The target is the 13 kDa ribonucleoprotein-associated protein of Eremothecium gossypii: MSSTPNPKAFPLADAALTQQILDVVQQASNMRQLKKGANEATKTLNRGISEFIIMAADCEPIEILLHLPLLCEDKNVPYVFVPSRVALGRACGVSRPVIAASITTNDASAIKSQIYAVKDKIETLLI

The starting design is an 86-residue minibinder: PPPPLGTYYDRLVELFSQMNPEQLAAFIEYFLRELEEDDDDDDDDDYADLLLVYRAIAEVIATNPEYSPLEPPFERLRDFFRRRFQ

This is the structural model for those sequences.
Amino acid sequence: MSSTPNPKAFPLADAALTQQILDVVQQASNMRQLKKGANEATKTLNRGISEFIIMAADCEPIEILLHLPLLCEDKNVPYVFVPSRVALGRACGVSRPVIAASITTNDASAIKSQIYAVKDKIETLLI
Amino acid sequence: PPPPLGTYYDRLVELFSQMNPEQLAAFIEYFLRELEEDDDDDDDDDYADLLLVYRAIAEVIATNPEYSPLEPPFERLRDFFRRRFQ
């Protein structure tokens, strides 16, 4: 009933990629390379400092998020849905659900190669 | 011809036009809640795409009488942008 993935939450990461995305989100949060929330994500896209955008497929209504894929396409930034806003919130280091987050650019970052490995996988899903 | 300035805007207007009033109300409430939680140290230029979102909602509400019950929640959103950009 309500457990079926929303078809508008495209692309949806599979279980293995989801875990890899959430690990990167947690590390980015620790490195202060993460912005949380749909409006903060929009600002990173406007500034041109977003590597990729993560959204939660269990956001209800999903329509709250659907301007973000449009903006990502306009800015040529990869985006992906993960299944759970609770899991995304936990990876972001907060005790509340998070429906959208942005990994921000830092050329000197210790986690740059891990971010780019995930970004490359997300780009493959968007083809 | 040059790419239209309103390609993202036109897609936003279409997106909001396809929402039922309950969905658009939920969008407005979430959008406003995040704006009110915002850290005020961000540059006004950082709001450019958020302003386009606001303008697209305004156009949809203004051109569709079925959305007239959304005027009260939308008025709070309008007040936010008027205060920010006056």

The site has two contrasting parts. On the largely nonpolar side, target Pro61, Ile64, Leu66, His67 and Leu70, bordered by Glu63 and Glu73, receive binder helices 1 and 2. On the polar side, binder Glu34 meets the backbone of target Ala38 and Asn39, while the binder's acidic loop and helix 3 face target Lys43, Arg47 and Lys75. Nothing here has been assayed: all structures and effects on binding are model predictions.

## Mutant 1

L15S/E34K/D46Y is predicted to impair binding severely. The mutant cannot be placed reliably, so only the old contacts offer an explanation. Binder Leu15 lies against target Leu66, His67 and Leu70, binder Glu34 hydrogen-bonds to the backbone of target Ala38 and Asn39, and binder Asp46 pairs with target Arg47. The edits plausibly disturb all three regions, and the starting sequence remains the working design.

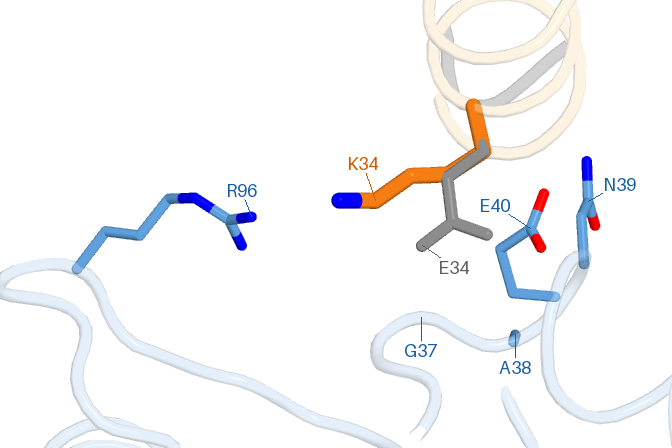
E34K laid onto the earlier pose near target Gly37, Ala38 and Asn39, with the old side chain gray, the new one orange and target residues blue. Each close-up shows one of several predicted models, with close polar atoms joined by dashes; a bond that most other predictions lack is treated as absent in the text.

## Mutant 2

F31T/E34L gives a large predicted loss. In binder helix 2, Thr31 gives up the phenylalanine's contact with target Asn39. Binder Leu34 still touches that asparagine, but a hydrocarbon side chain cannot accept hydrogen bonds from the target backbone. Binder Ala26 also parts from target Pro61 and Ile64, suggesting that the disturbance travels along the helix.

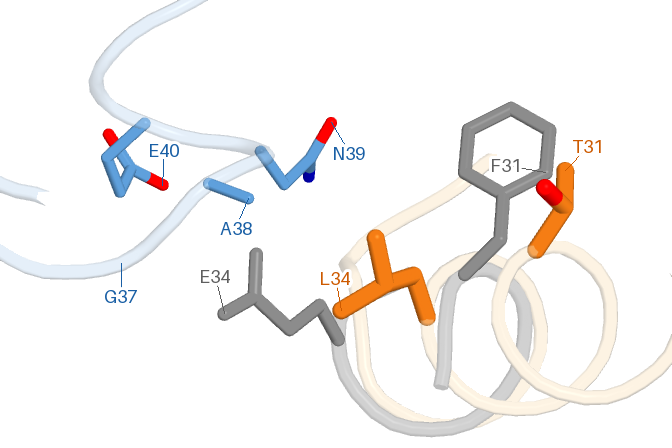
E34L and F31T beside target Gly37, Ala38, Asn39 and Glu40.

## Mutant 3

The predicted effect of E34K/L35D/D46R is negative. Binder Lys34 finds no lasting partner, although neighbouring Asp35 now hydrogen-bonds to the backbone of target Asn39. Binder Arg46 turns from target Arg47 toward Asn39, Thr42 and Lys43, and binder Asp45 takes over the salt bridge. These substitute contacts may explain why the loss is smaller than in the first mutant.

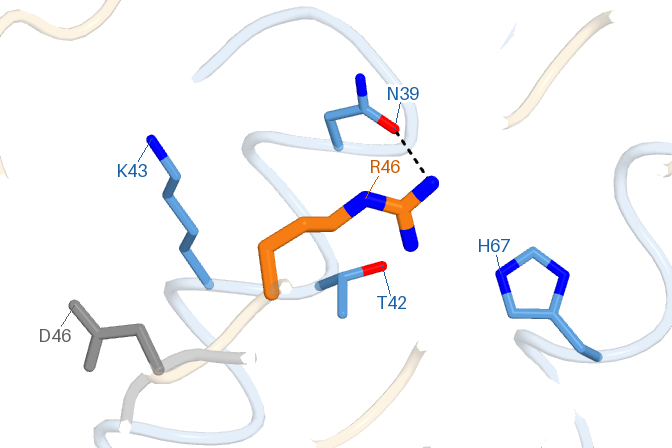
D46R, with the old binder laid onto the new pose, near target Asn39, Thr42 and Lys43.

## Mutant 4

Y8F/Y30H is predicted to improve binding, and both edits enter the working design. In binder helix 1, Phe8 keeps the tyrosine's contacts with target Leu70, Leu71 and Asp74. In helix 2, His30 stays against target Ile64 and Ile99 but loses the hydrogen bond to the Ala38 backbone. Shedding a hydroxyl beside the leucines could help, but no new contact explains the gain, and neither edit can be credited alone.

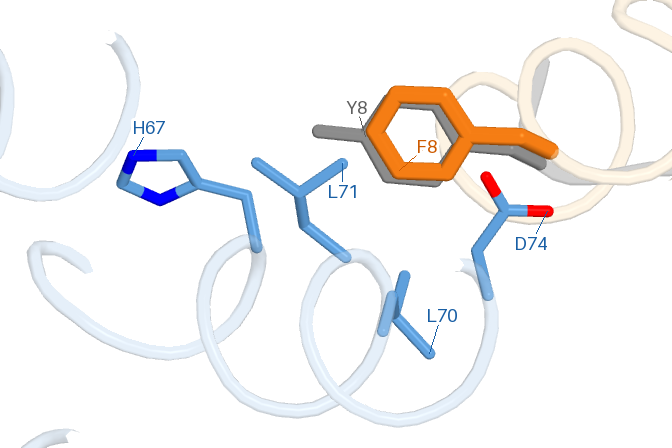
Y8F among target His67, Leu70, Leu71 and Asp74.

## Mutant 5

A26Y/E34I/D49T is predicted to destabilize the complex greatly. Binder Ile34 touches target Asn39 without the glutamate's backbone hydrogen bonds. Binder Thr49 gains a hydrogen bond to target Asn46 but forfeits the salt bridge to Lys75. The bulky binder Tyr26 retains target Pro61 while losing Ile64, so poor fit may add to the polar losses.

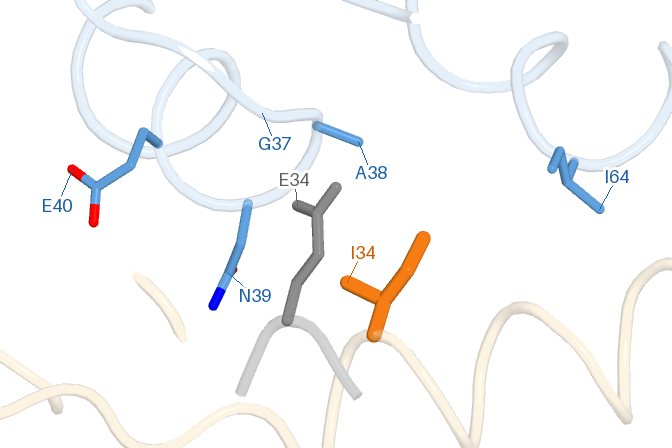
E34I near target Gly37, Ala38, Asn39 and Ile64.

## Mutant 6

H30V/F31H/A48N is predicted to be very harmful. The shorter binder Val30 reaches target Ile64 but no longer Ile99, and binder position 48 stays at the margin. Binder His31 adds hydrogen bonds to target Asn39 and the Ile64 backbone. These may not repay the cost of taking a polar ring out of water, though the contacts do not clearly account for so large a loss.

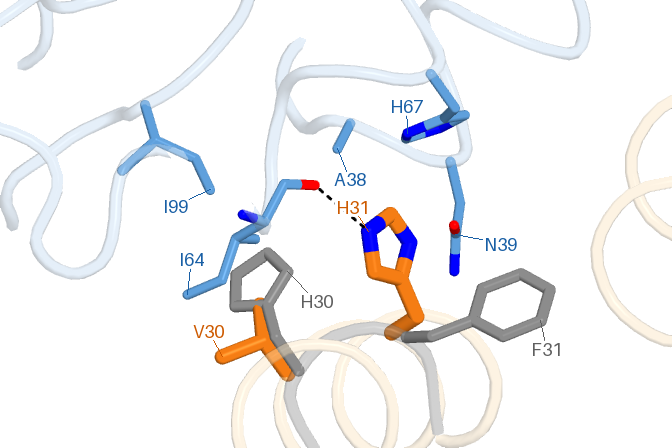
F31H and H30V with target Asn39, Ile64, His67 and Ile99.

## Mutant 7

F8A/D46N is predicted to be harmless, but brings no gain and is not carried forward. Binder Ala8 loses target Leu70 and Leu71, keeping only Asp74. Binder Asn46 remains against target Arg47 without the salt bridge. Both the ring and the charge appear dispensable, although a new backbone hydrogen bond from binder Asp49 to target Asn46 may compensate.

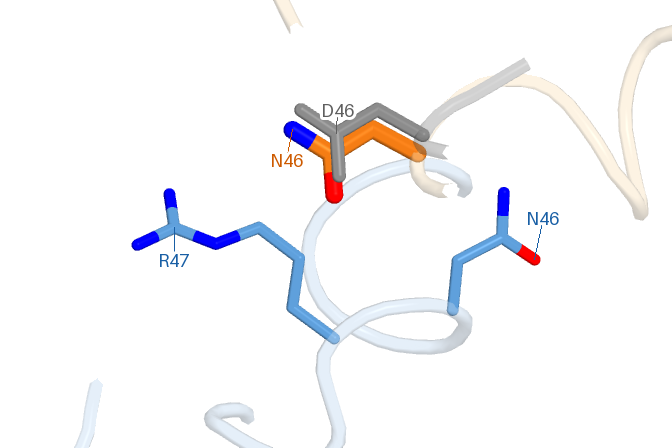
D46N beside target Asn46 and Arg47.

## Mutant 8

A large predicted loss follows L12D/Y47K/L50R, and no dependable complex emerges. In the working design, Leu12 touches target His67, Tyr47 hydrogen-bonds to target Lys43, and Leu50 rests on target Asn39, Thr42 and Lys43. Two new positive charges beside that lysine could repel it, and replacing leucines with charged residues removes nonpolar surface.

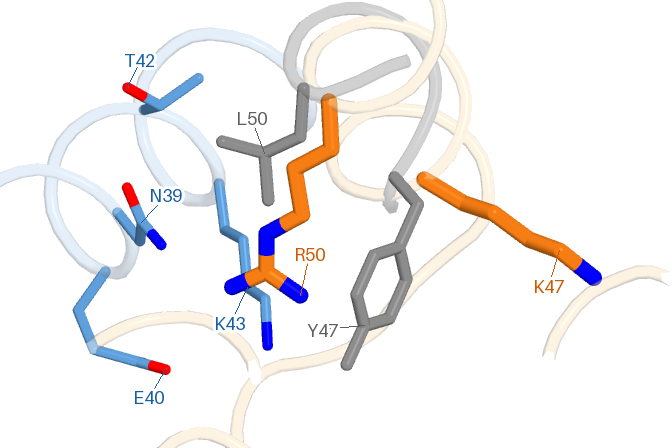
L50R and Y47K laid onto the earlier pose near target Asn39, Thr42 and Lys43.

## Mutant 9

For A26G/E34D/A48I, the predicted effect is strongly negative. Binder Asp34 keeps the charge but is one methylene shorter, and it bonds to the backbone of target Asn39 without reaching Ala38. Length may therefore matter at this position. Binder Gly26 is another possible cause, since it only grazes target Ile64 and glycine tends to weaken helices.

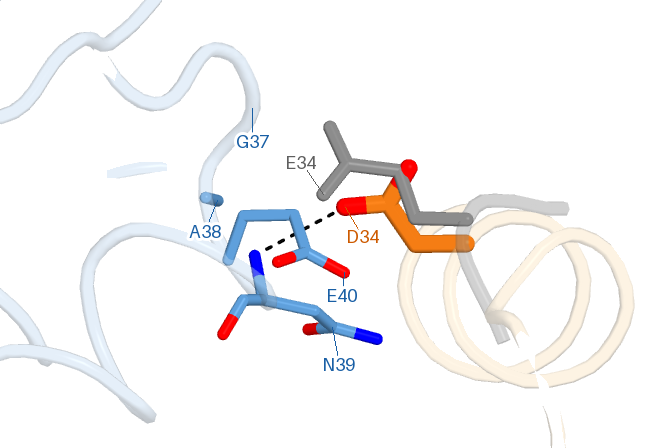
E34D next to target Gly37, Ala38, Asn39 and Glu40.

## Mutant 10

R11M/A48M is predicted to impair binding sharply, leaving the mutant's placement uncertain. In binder helix 1, Arg11 lies along target Leu70 and forms a salt bridge with Glu73. Methionine could supply the nonpolar contact but not the charge. Because binder Ala48 only brushes target Asn46, the arginine is the likelier cause, though the edits are not separated.

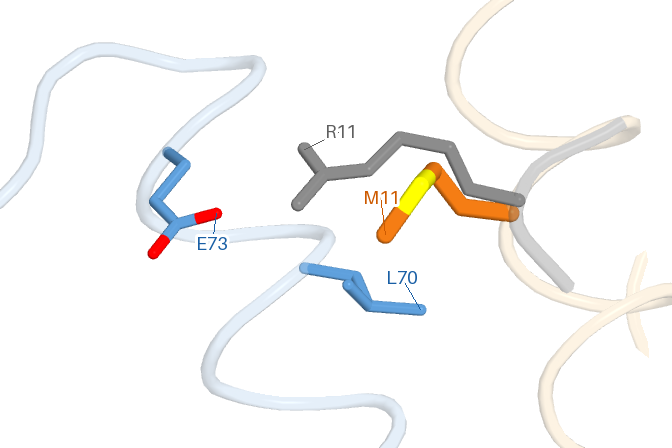
R11M laid onto the earlier pose beside target Leu70 and Glu73.

## Mutant 11

F8H/F27L is predicted to be neutral, and the working design stands. Binder His8 keeps the contacts with target Leu70, Leu71 and Asp74, again suggesting a tolerant position. Binder Leu27 holds target Ile64 but loses His67, which binder Phe16 and Val53 now touch. Nearby nonpolar side chains seem able to cover for the missing ring.

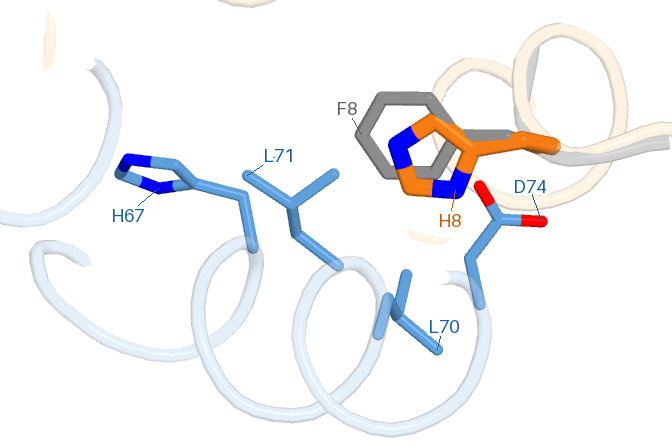
F8H among target His67, Leu70, Leu71 and Asp74.

## Mutant 12

F27L/L35E/L50E is predicted to destabilize the complex markedly. The tolerance of F27L in the previous mutant points toward the other edits. Binder Glu35 pairs with target Lys43, but binder Asp38 loses its own bridge to that lysine. Binder Glu50 hydrogen-bonds to target Asn46 while abandoning the leucine's contacts with target Asn39 and Lys43. More acid in this already acidic region probably just exchanges partners, at the expense of nonpolar contact.

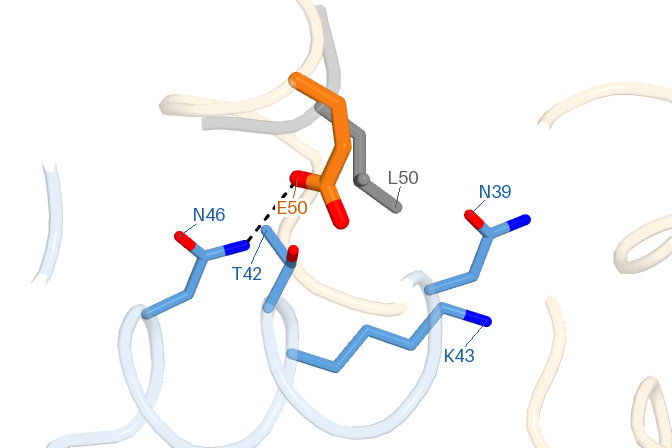
L50E with target Asn39, Thr42, Lys43 and Asn46.

## Mutant 13

R11Y/E34Q/D49S is predicted to be highly harmful. Binder Tyr11 and Ser49 stay against target Leu70 and Leu71, respectively, but the salt bridges to target Glu73 and Lys75 disappear. Binder Gln34 preserves the hydrogen bonds to the backbone of target Ala38 and Asn39, with less surrounding contact. Each edit removes a charge, which suggests an electrostatic loss without locating it.

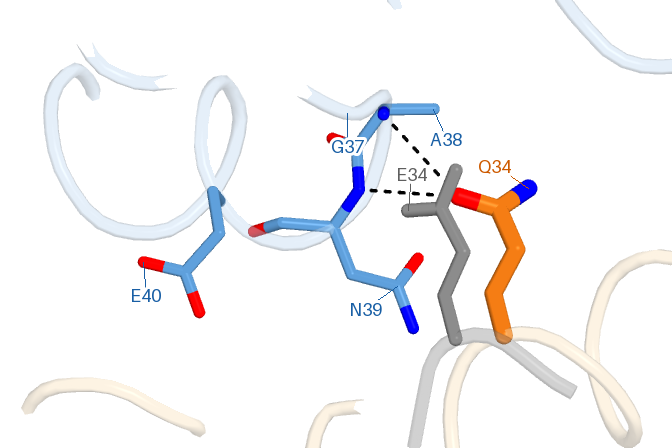
E34Q facing target Gly37, Ala38, Asn39 and Glu40.

## Mutant 14

L12S/E66R/S68E gives a predicted gain, and all three edits join the working design. Binder Ser12 loses the leucine's contact with target His67 and only skims Leu70. Binder positions 66 and 68, in helix 4, make no persistent target contact before or after. The interface does not explain this result, which might arise within the binder's own fold.

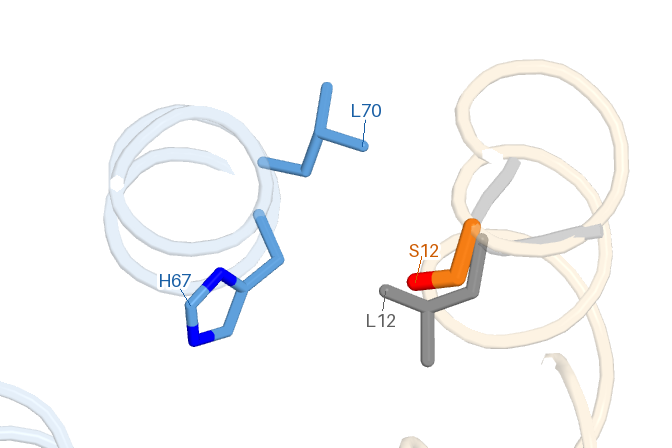
L12S near target His67 and Leu70.

## Mutant 15

Q23I/A48R leaves predicted binding about the same and is not kept. Binder Ile23 loses the glutamine's hydrogen bond to target Glu63 but still touches it and also reaches Pro61. Binder Arg48 settles against target Asn46 while approaching the like charge of target Lys75. Gains and costs may cancel at both positions.

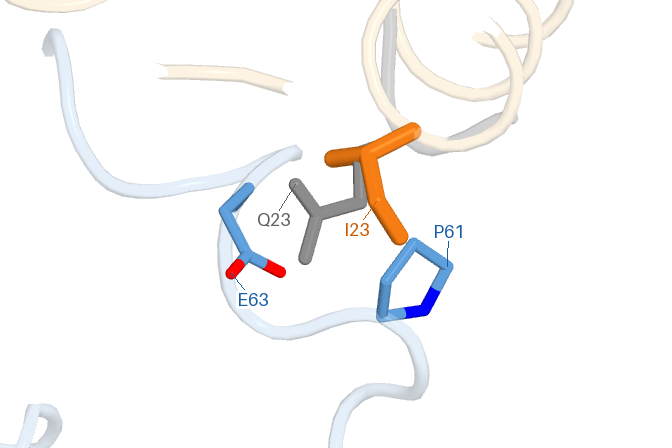
Q23I beside target Pro61 and Glu63.

## Mutant 16

The predicted effect of R11Y/D42Q/D45S is strongly negative, and no trustworthy arrangement is found. In the working design, Asp42 has no stable target contact, and Asp45 bonds to target Asn46 through its backbone, which serine could also do. Suspicion thus falls on the salt bridge from binder Arg11 to target Glu73, although reduced negative charge near the target's basic residues may contribute.

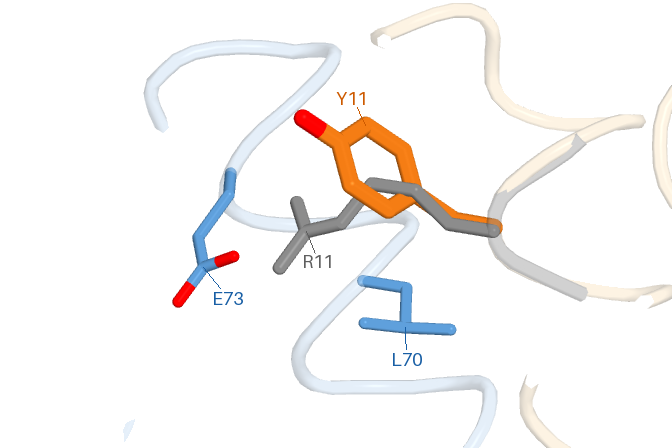
R11Y laid onto the earlier pose near target Leu70 and Glu73.

## The resulting design

The best design carries Y8F/L12S/Y30H/E66R/S68E and is predicted to bind far better than the start, with a confidently modelled interface: PPPPLGTFYDRSVELFSQMNPEQLAAFIEHFLRELEEDDDDDDDDDYADLLLVYRAIAEVIATNPRYEPLEPPFERLRDFFRRRFQ

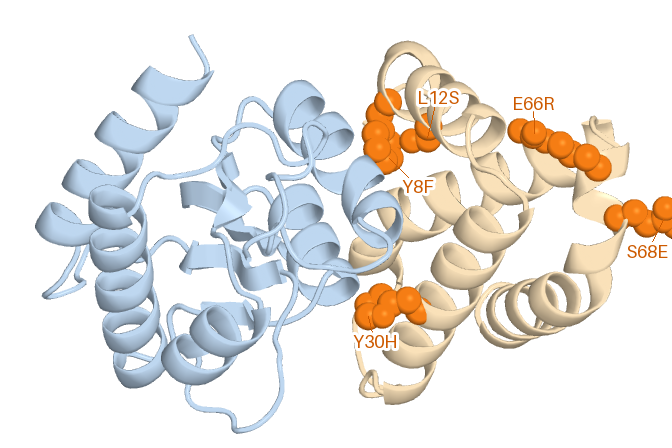
The final complex, with the target pale blue, the binder pale orange and side chains that differ from the start as orange spheres.

The predictions favor a nonpolar patch flanked by well-placed charges, although edits always come in groups and each position's role is an inference. The most consistent evidence concerns binder Glu34 and Arg11, since every mutant replacing either is a predicted loss. Position 34 appears to need an acid long enough to reach the backbone of target Ala38 and Asn39, at the start of a helix where exposed amides suit a carboxylate. Position 11 favors a long, positive side chain that crosses target Leu70 to Glu73. With less certainty, the predictions favor an acid at binder position 49 for target Lys75, and leucine at binder position 50 against target Asn39, Thr42 and Lys43.

Over target Ile64, His67 and Leu70, the favored binder offers Leu15, a small Ala26, phenylalanine or leucine at 27, and a ring at 30, with Phe31 beside target Asn39. Binder positions 8, 23 and 46 tolerate some change, and position 12 need not be large. The changes to avoid are shortening or neutralizing binder Glu34, removing the charge of Arg11, placing a charge at position 50, and trading the nonpolar contacts of Phe31 or Leu50 for extra hydrogen bonds.